Nanobody variants against the MSP domain of MOSPD2

A loop tyrosine, with its broad ring and polar tip, marks this site on the MSP domain of human motile sperm domain-containing protein 2 (MOSPD2). All structures and binding effects described here were predicted by computation, and none was measured.

Target sequence: LLHISPAEELYFGSTESGEKKTLIVLTNVTKNIVAFKVRTTAPEKYRVKPSNSSCDPGASVDIVVSPHGGLTVSAQDRFLIMAAEMEQSSGTGPAELTQFWKEVPRNKVMEHRLRCHTV

Starting nanobody: QWQLVESGGGLVQAGGSLRLSCTASGFTFGFLRMGWYRQTAGNEREWVALIATSGFTIYADSVKGRFTISRDNAKNTVYLQMNSLKPEDTAVYYCTAEGYDSSRRRFVLYWGQGTPVTVSS

Backbone model:
């Protein structure tokens, strides 16, 4: 459905500007738009951008994850990516995505879990 | 078939510089994360840096400010410019790329064979 990078662990490092971040790359290998959302066990700790969106067929989306200033990444923190194909699409705005998630059968939802690596 | 070919390692004096390169070939997708790890004798492999297809980069704290990762997406090549080298940077440096493993039906991290770097004091 989606190819997800990294496969198992997030490594948080520093950008050239010194910001602490990690990157998740989603690649849609289907012929349909894929809706996705990202959840975490520590939602007040992390900014996830974007956290609820869609990916066009054949496209990739970068998801940037960063802890808010002063907060430390824990090896106990988890991220979950949920994804499903939108076989009938009337648009991908926030309302359309909200309705899609209400209606999508659970057996059509892919889940992928990521751990956090700490040094 | 997947191939990661590293080059640029060697012996250098402390304070010196080296540039590592790694070319990935045999990918069925043009969308890969590439990066570098290193391993000293008797220790676990340590992550050093990554770069996404988009150009997004992040570094381990131990190398930030001294090392720069870059890539040429057209050549599927990643570079690691290592400046102000210290004896503690001595390690085998491994190129990594994420690729699709059809038997596992997911992305996995693939490793090069490694290029040794020795920094003498």
């Amino acid at each position: 459905l989606l190819h997800i990078s990294p496969a198992e662990e997030l490594y948080f490092g520093s950008t050239e500007s010194g910001e602490k971040k990690t990157l998740i790359v989603l690649t849609n290998v289907t012929k349909n738009i894929v809706a996705f959302k990202v959840r975490t066990t520590a939602p007040e700790k992390y900014r996830v951008k974007p956290s609820n969106s869609s990916c066009d067929p054949g496209a990739s989306v970068d998801i940037v994850v960063s802890p808010h200033g002063g907060l430390t990444v824990s090896a106990q923190d988890r991220f979950l990516i949920m994804a499903a194909e939108m076989e009938q699409s009337s648009g991908t705005g926030p309302a359309e995505l909200t309705q899609f998630w209400k209606e999508v059968p659970r057996n059509k939802v892919m889940e992928h879990r990521l751990r956090c690596h700490t040094v | 078939q997947w191939q990661l070919v590293e080059s640029g390692g060697g012996l250098v004096q402390a304070g010196g510089s080296l540039r590592l390169s790694c070319t990935a070939s045999g990918f069925t997708f043009g969308f890969l994360r590439m990066g570098w790890y290193r391993q000293t004798a008797g220790n676990e492999r340590e992550w050093v840096a990554l770069i996404a297809t988009s150009g997004f980069t992040i570094y381990a704290d131990s190398v930030k400010g001294r090392f720069t990762i870059s890539r040429d997406n057209a050549k599927n090549t990643v570079y690691l410019q290592m400046n102000s080298l210290k004896p503690e940077d001595t390690a085998v440096y491994y190129c990594t790329a994420e690729g699709y493993d059809s038997s596992r039906r997911r992305f996995v991290l693939y490793w090069g064979q490694g290029t040794p770097v020795t920094v003498s004091s």

Numbering runs sequentially along each chain, and residues belong to the binder unless assigned to the target. At the start, framework residues Tyr37 and Trp47 lay against that tyrosine, target Tyr11. CDR2 covered target Gly13 to Glu16 and Lys21 to Leu23, while Arg33 of CDR1 joined CDR3 at the target strand running from His3 to Ser5.

Thr57→Ala + Ile58→Leu + Tyr100→Phe was predicted to improve binding and became the parent sequence. In CDR2, Leu58 traded target Gly13 and Ser14 for Thr15, and Ala57 stayed at the fringe. In CDR3, Phe100 rested on target His3 as tyrosine had, suggesting that this contact needed no hydroxyl. No single mutation could be credited.

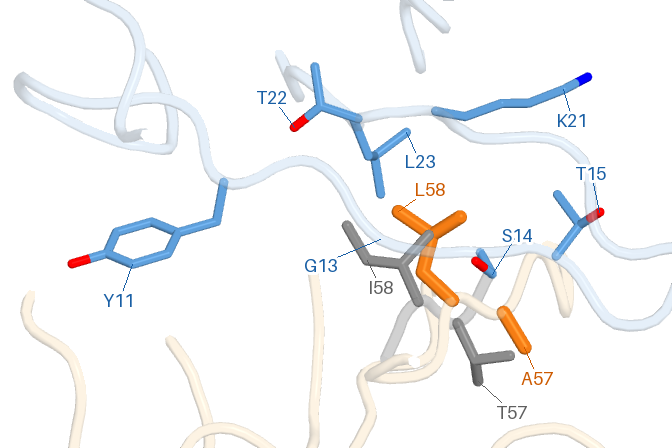
Ile58→Leu + Thr57→Ala near target Gly13 to Thr15, with old side chains gray, new ones orange and target residues blue. Here and below, any dashes link polar atoms that lie close in one sampled model; only those that persist from model to model count as bonds in the text.

Arg33→Pro + Leu58→Ile + Phe107→Tyr left computed binding about the same, and the parent sequence stood. Proline could not donate arginine's hydrogen bond to the target Leu23 backbone and lay against target Ser5 and Val25 instead. Ile58 regained target Gly13 and Ser14, while Tyr107 in CDR3 kept target His3 but lost Thr27. Gains and losses may have cancelled.

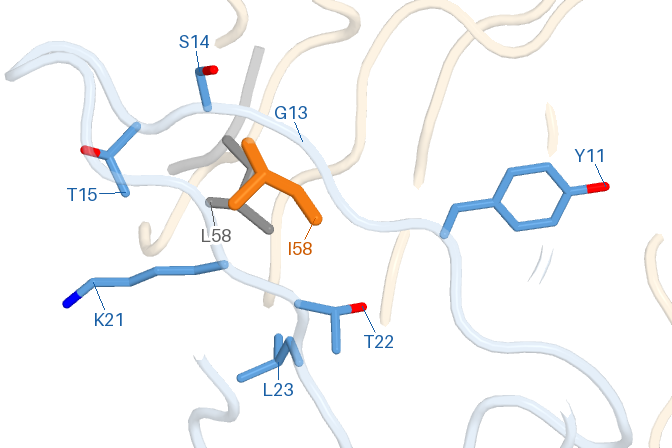
Leu58→Ile beside target Gly13, Ser14 and Lys21.

With Leu32→Gln + Leu58→Ile, predicted affinity was far higher, and both mutations were kept. Gln32 in CDR1 preserved the contact with target Val25, Ile58 added target Gly13 and Ser14 while leaving Thr22, and Phe107 gained target Ile4 and Val25. Isoleucine branches closer to the backbone than leucine, which may suit the shallow surface at a glycine, though its contribution was not isolated.

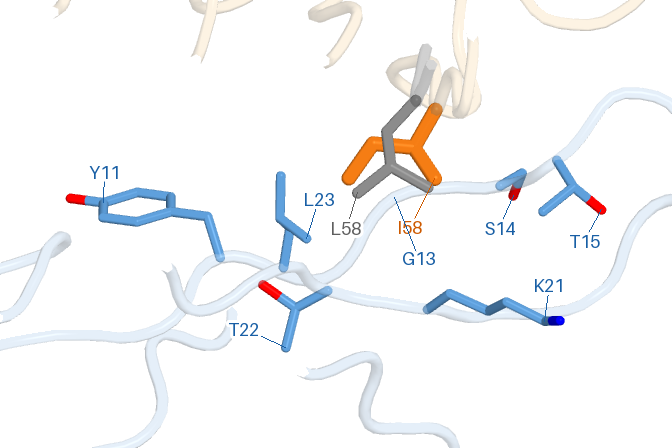
Leu58→Ile beside target Gly13, Ser14 and Thr15.

Gln32→His + Ala57→Thr + Ile58→Leu was predicted to bind far worse. It altered the side chains facing target Val25 and Gly13 to Thr15 together. The nanobody could not be placed reliably, so no new contacts were available to explain the loss.

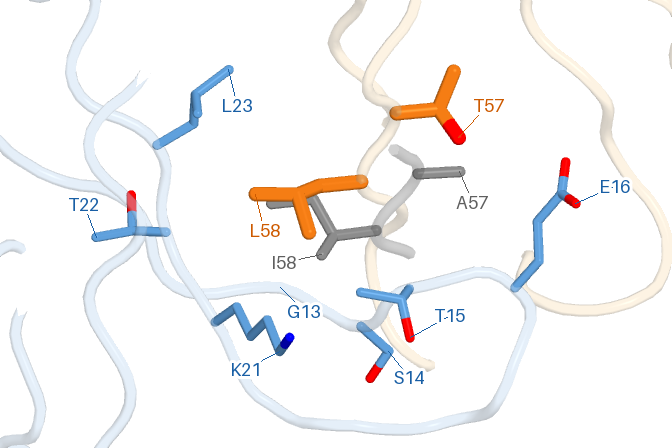
Ile58→Leu + Ala57→Thr near target Gly13 to Glu16.

Computed binding went down slightly with Phe31→Pro + Ser102→Pro. Neither position, in CDR1 and CDR3 respectively, touched the target consistently before or after. Proline restricts the backbone and may have shifted the loops: Phe100 lost target Thr27 and Val29, while Phe29 gained target His3.

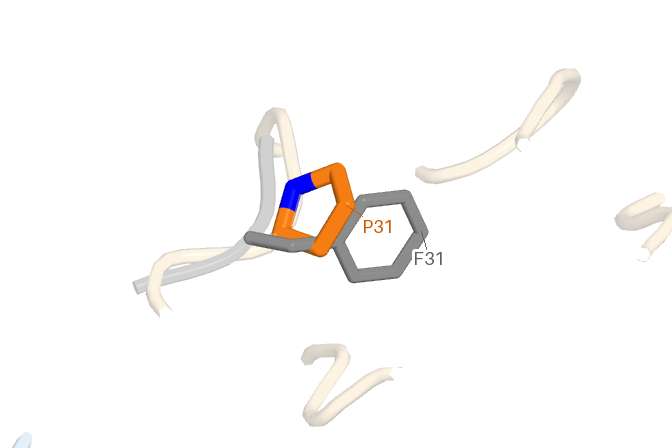
Phe31→Pro, with the old binder overlaid on the new pose and no target residue close enough to draw.

Phe56→Val + Tyr59→His, both in CDR2, was predicted to destabilize the complex greatly. Phe56 had covered target Lys21, Leu23 and Val64, and Tyr59 had paired its backbone with target Ser14 while leaning on Glu16. Valine may have been too small to replace the ring, but no dependable pose emerged to support that reading.

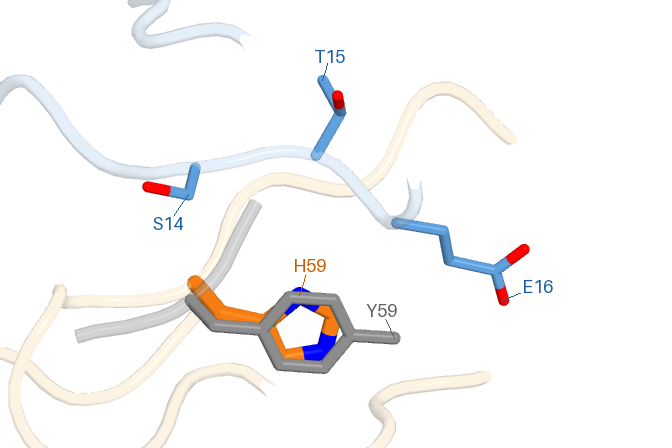
Tyr59→His near target Ser14, Thr15 and Glu16.

Predicted affinity was far lower for Arg33→Met + Ser54→Lys. Met33 still touched target Leu23 but lost arginine's hydrogen bonds to the target Ser5 and Leu23 backbones and the Ser5 side chain. Lys54 in CDR2 only grazed target Ser60 and Asp62. The missing donors were a plausible cause, although an earlier design had tolerated Pro33, so the lysine could not be cleared.

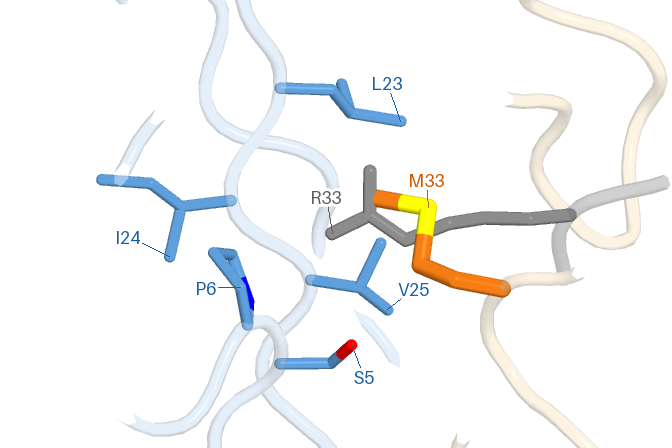
Arg33→Met near target Ser5, Pro6 and Leu23.

Thr53→Ile + Phe107→Tyr was predicted to stabilize the complex greatly and became the parent sequence. Position 53 in CDR2 made no lasting target contact in either form. Tyr107 stayed on target His3, Ile4 and Ser5 but left Val25 and Thr27. Elsewhere, Gln32 reached target Ser5, Arg33 met target Pro6, and Tyr37 hydrogen-bonded to target Tyr11. These shifts did not clearly explain so large a gain.

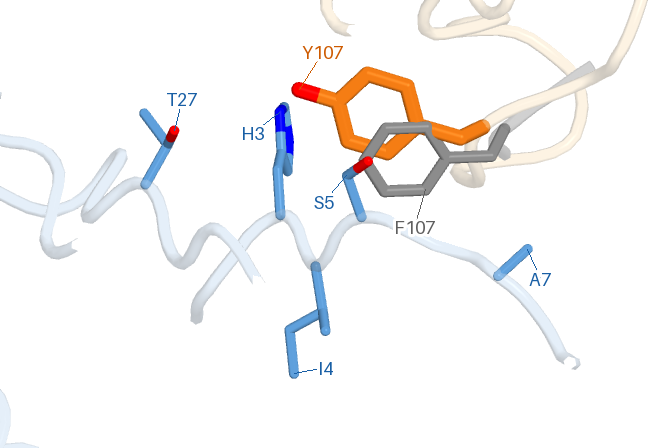
Phe107→Tyr near target His3 to Ser5, with the old binder overlaid on the new pose.

Ile58→Phe + Phe100→Tyr was predicted to impair binding slightly. Phe58 exchanged target Ser14 for Thr22, Tyr100 remained on target His3, and Tyr37 lost its hydrogen bond to target Tyr11. A ring apparently fitted at position 58, perhaps with some cost to the neighboring framework contact.

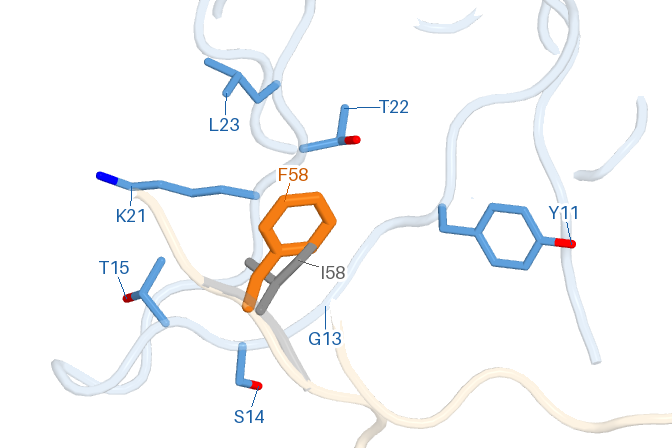
Ile58→Phe beside target Gly13, Thr15 and Thr22.

For Ile58→Asn + Glu98→Tyr, computed binding went down sharply. The mutations put a polar amide where isoleucine had covered target Gly13 to Thr15 and removed the CDR3 carboxylate that had hydrogen-bonded to target Ser5. Either could have mattered, and the pose was too uncertain to distinguish them.

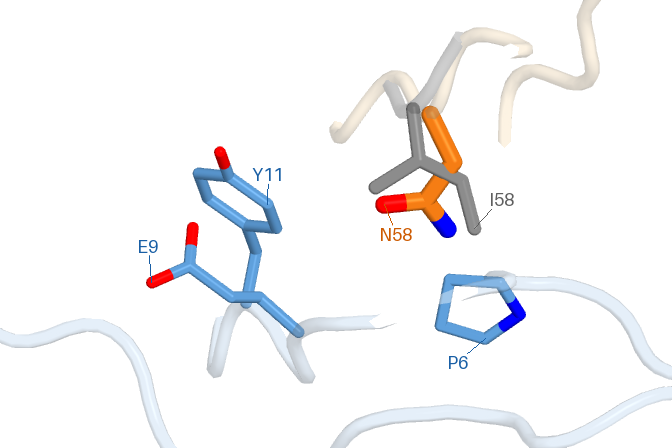
Ile58→Asn near target Pro6, Glu9 and Tyr11, with the old binder overlaid on the new pose.

Ile58→Leu + Glu98→Tyr was predicted to bind much worse. Leu58 kept isoleucine's contacts and added target Lys21 and Thr22. Tyr98 hydrogen-bonded to the target Ile4 backbone in place of Ser5, while Arg33 lost its bond to the target Ser5 backbone and Gln32 left target Ser5 and Val25. The bulky ring may have disrupted this polar cluster.

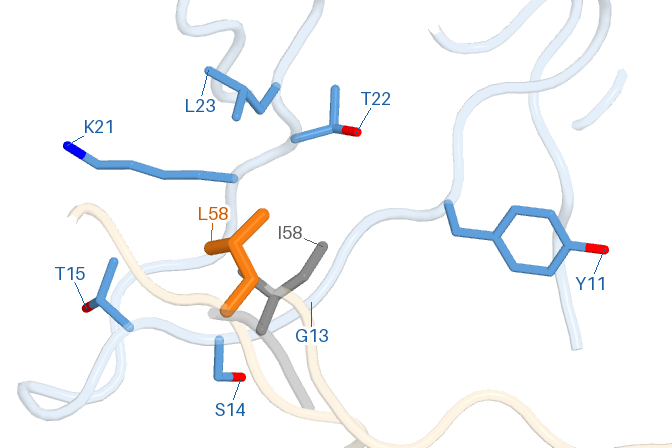
Ile58→Leu beside target Gly13 to Thr15, Lys21 and Thr22.

With Ile58→Leu + Ser102→Pro, predicted affinity was much lower. Leu58 moved off target Ser14 toward Lys21 and Thr22, Pro102 made no steady contact, and Arg33 lost target Pro6 and its bond to the target Ser5 backbone. Pro102 had earlier accompanied only a slight loss, which cast suspicion on leucine. Since the first design had improved with Leu58, any penalty probably depended on context.

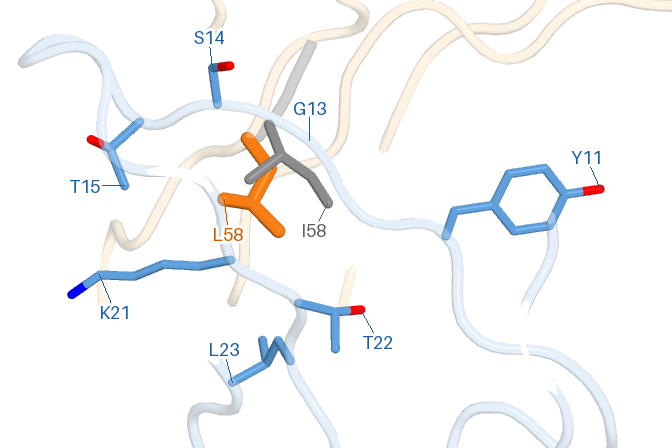
Ile58→Leu beside target Gly13, Thr15 and Lys21.

Gln32→Ile + Phe56→Tyr + Glu98→Val was predicted to impair binding severely. Polar side chains beside target Ser5 became branched hydrocarbons, and the ring covering target Lys21 to Leu23 gained a hydroxyl. Depriving the serine of polar neighbors may have been costly, but there was no trustworthy pose to inspect.

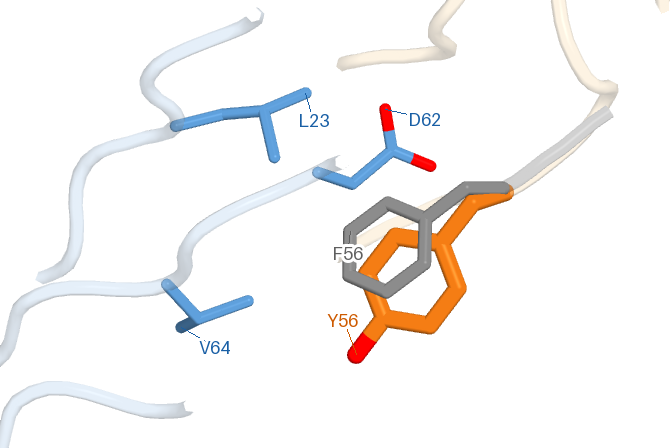
Phe56→Tyr near target Leu23, Asp62 and Val64, with the old binder overlaid on the new pose.

Computed binding went down steeply with Arg33→Met + Tyr107→Thr. Met33 touched target Leu23 without arginine's hydrogen bonds. Thr107 bonded to the target Ile4 backbone and met Ala7, but did not replace the ring's packing along target His3 to Ser5. Phe56 also lost target Lys21 and Thr22, suggesting a shift across the interface.

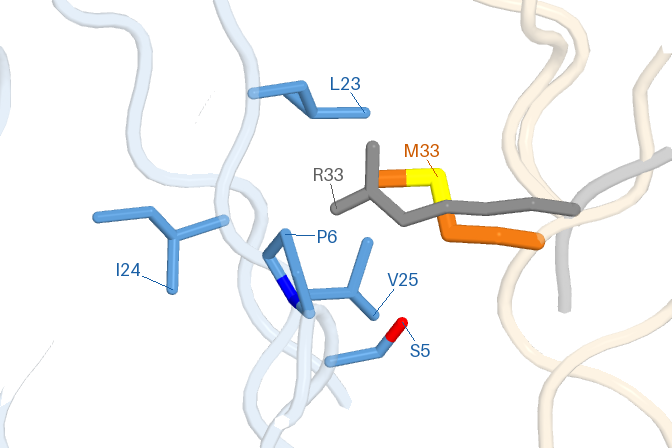
Arg33→Met near target Ser5, Leu23 and Val25.

Arg33→Phe + Ile58→Tyr + Arg106→Met was predicted to destabilize the complex severely. The new side chains could supply neither Arg33's hydrogen bonds nor the salt bridge from Arg106 in CDR3 to target Glu8, and position 58 became bulkier. With no reliable placement, the cause remained unresolved.

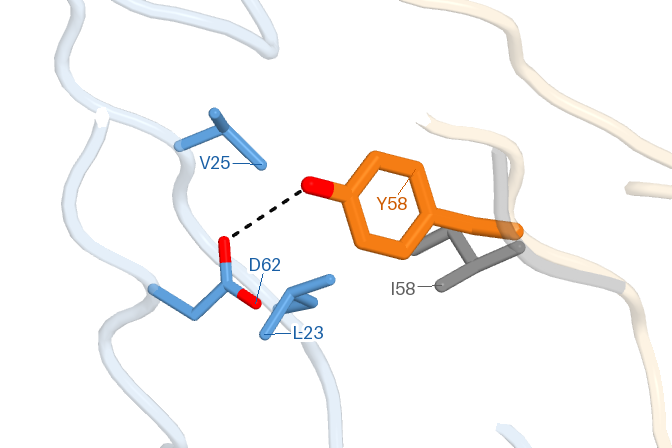
Ile58→Tyr near target Leu23, Val25 and Asp62, with the old binder overlaid on the new pose.

Glu98→Val + Tyr107→Ile gave a far lower predicted affinity. Val98 had no polar group for target Ser5 and merely brushed it. Ile107 kept target His3 but slid from Ile4 and Ser5 to Thr27 and Val29, and Gln32 also left the serine. Withdrawal from this strand was a likely explanation.

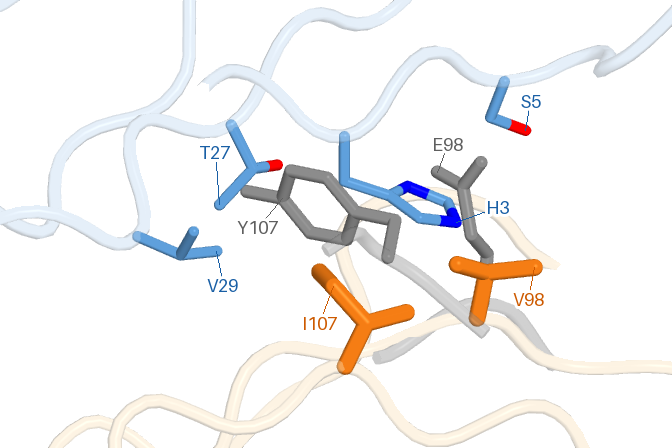
Tyr107→Ile + Glu98→Val near target His3, Ser5 and Thr27, with the old binder overlaid on the new pose.

The design with Tyr59→Trp + Glu98→Leu + Tyr107→Trp was predicted to bind far worse. Leucine could not reproduce glutamate's hydrogen bond to target Ser5, and larger rings replaced those by target Ser14 and His3. Crowding was possible, but the pose was too doubtful to tell.

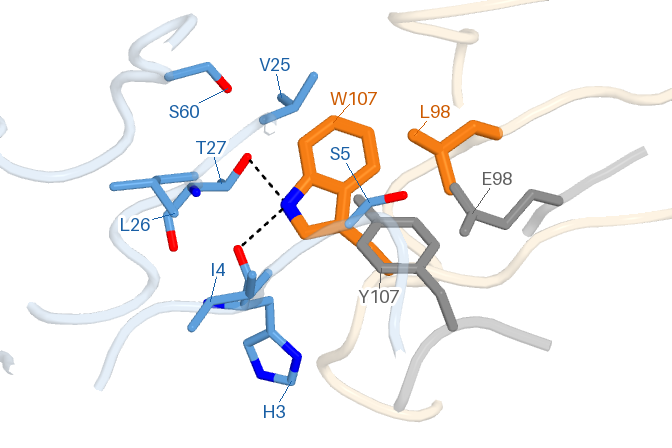
Tyr107→Trp + Glu98→Leu near target His3 to Ser5 and Val25.

Ala57→Thr + Tyr59→Thr left predicted affinity essentially unchanged and was not adopted. Thr57 only skimmed target Ser14 to Glu16, and Thr59 kept the hydrogen bond to target Ser14. That bond joined backbone to backbone, which probably explained why the ring was dispensable.

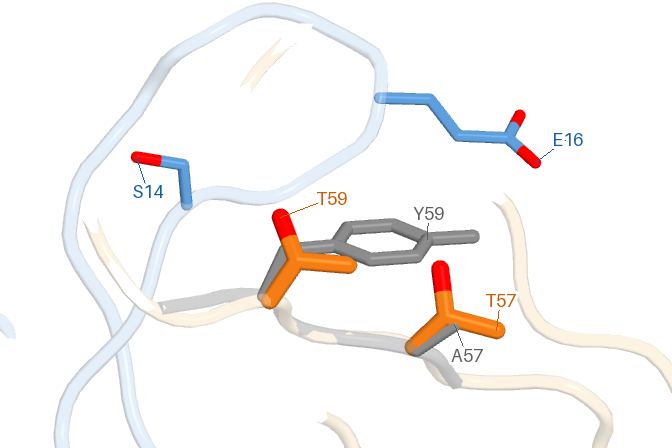
Tyr59→Thr + Ala57→Thr near target Ser14 and Glu16.

The best design overall carried Leu32→Gln + Thr53→Ile + Thr57→Ala + Tyr100→Phe + Phe107→Tyr, with position 58 back at isoleucine. It was predicted to bind far better than the start, through a confidently modelled interface.

Final nanobody: QWQLVESGGGLVQAGGSLRLSCTASGFTFGFQRMGWYRQTAGNEREWVALIAISGFAIYADSVKGRFTISRDNAKNTVYLQMNSLKPEDTAVYYCTAEGFDSSRRRYVLYWGQGTPVTVSS

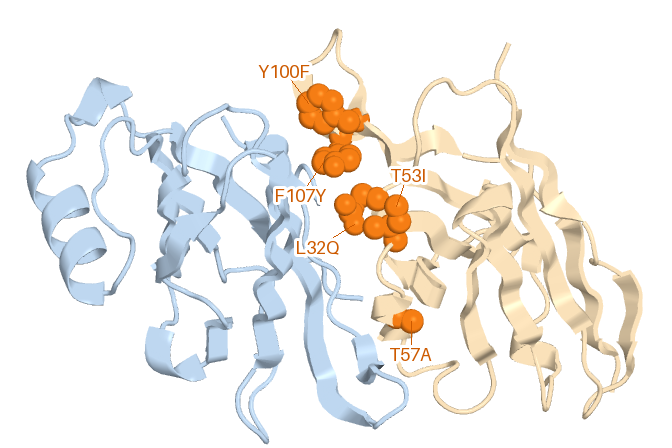
The whole final complex, with the target pale blue, the binder pale orange and side chains that differ from the start as orange spheres.

The predictions favored polar partners around target Ser5: Arg33 donating hydrogen bonds to the target Ser5 and Leu23 backbones, Glu98 bonding to the serine's hydroxyl, and Gln32 alongside. They favored aromatic rings at 100 and 107 over target His3, Phe56 across target Lys21 to Leu23, and isoleucine at 58 against target Gly13 to Thr15. Position 59 contributed a backbone bond and tolerated threonine, while the role of Ile53 remained unexplained. Tyr37 and Trp47 on target Tyr11, and salt bridges from Asp61 and Arg106 to target Lys20 and Glu8, rounded out the interface, though none was tested alone.

The predictions most consistently disfavored hydrophobic or aromatic replacements for Glu98. Designs with Met33, a nonaromatic residue at 107, a replacement for Phe56, or a polar side chain at 58 also fared much worse. Because every mutation came with others, these preferences were inferred from combinations.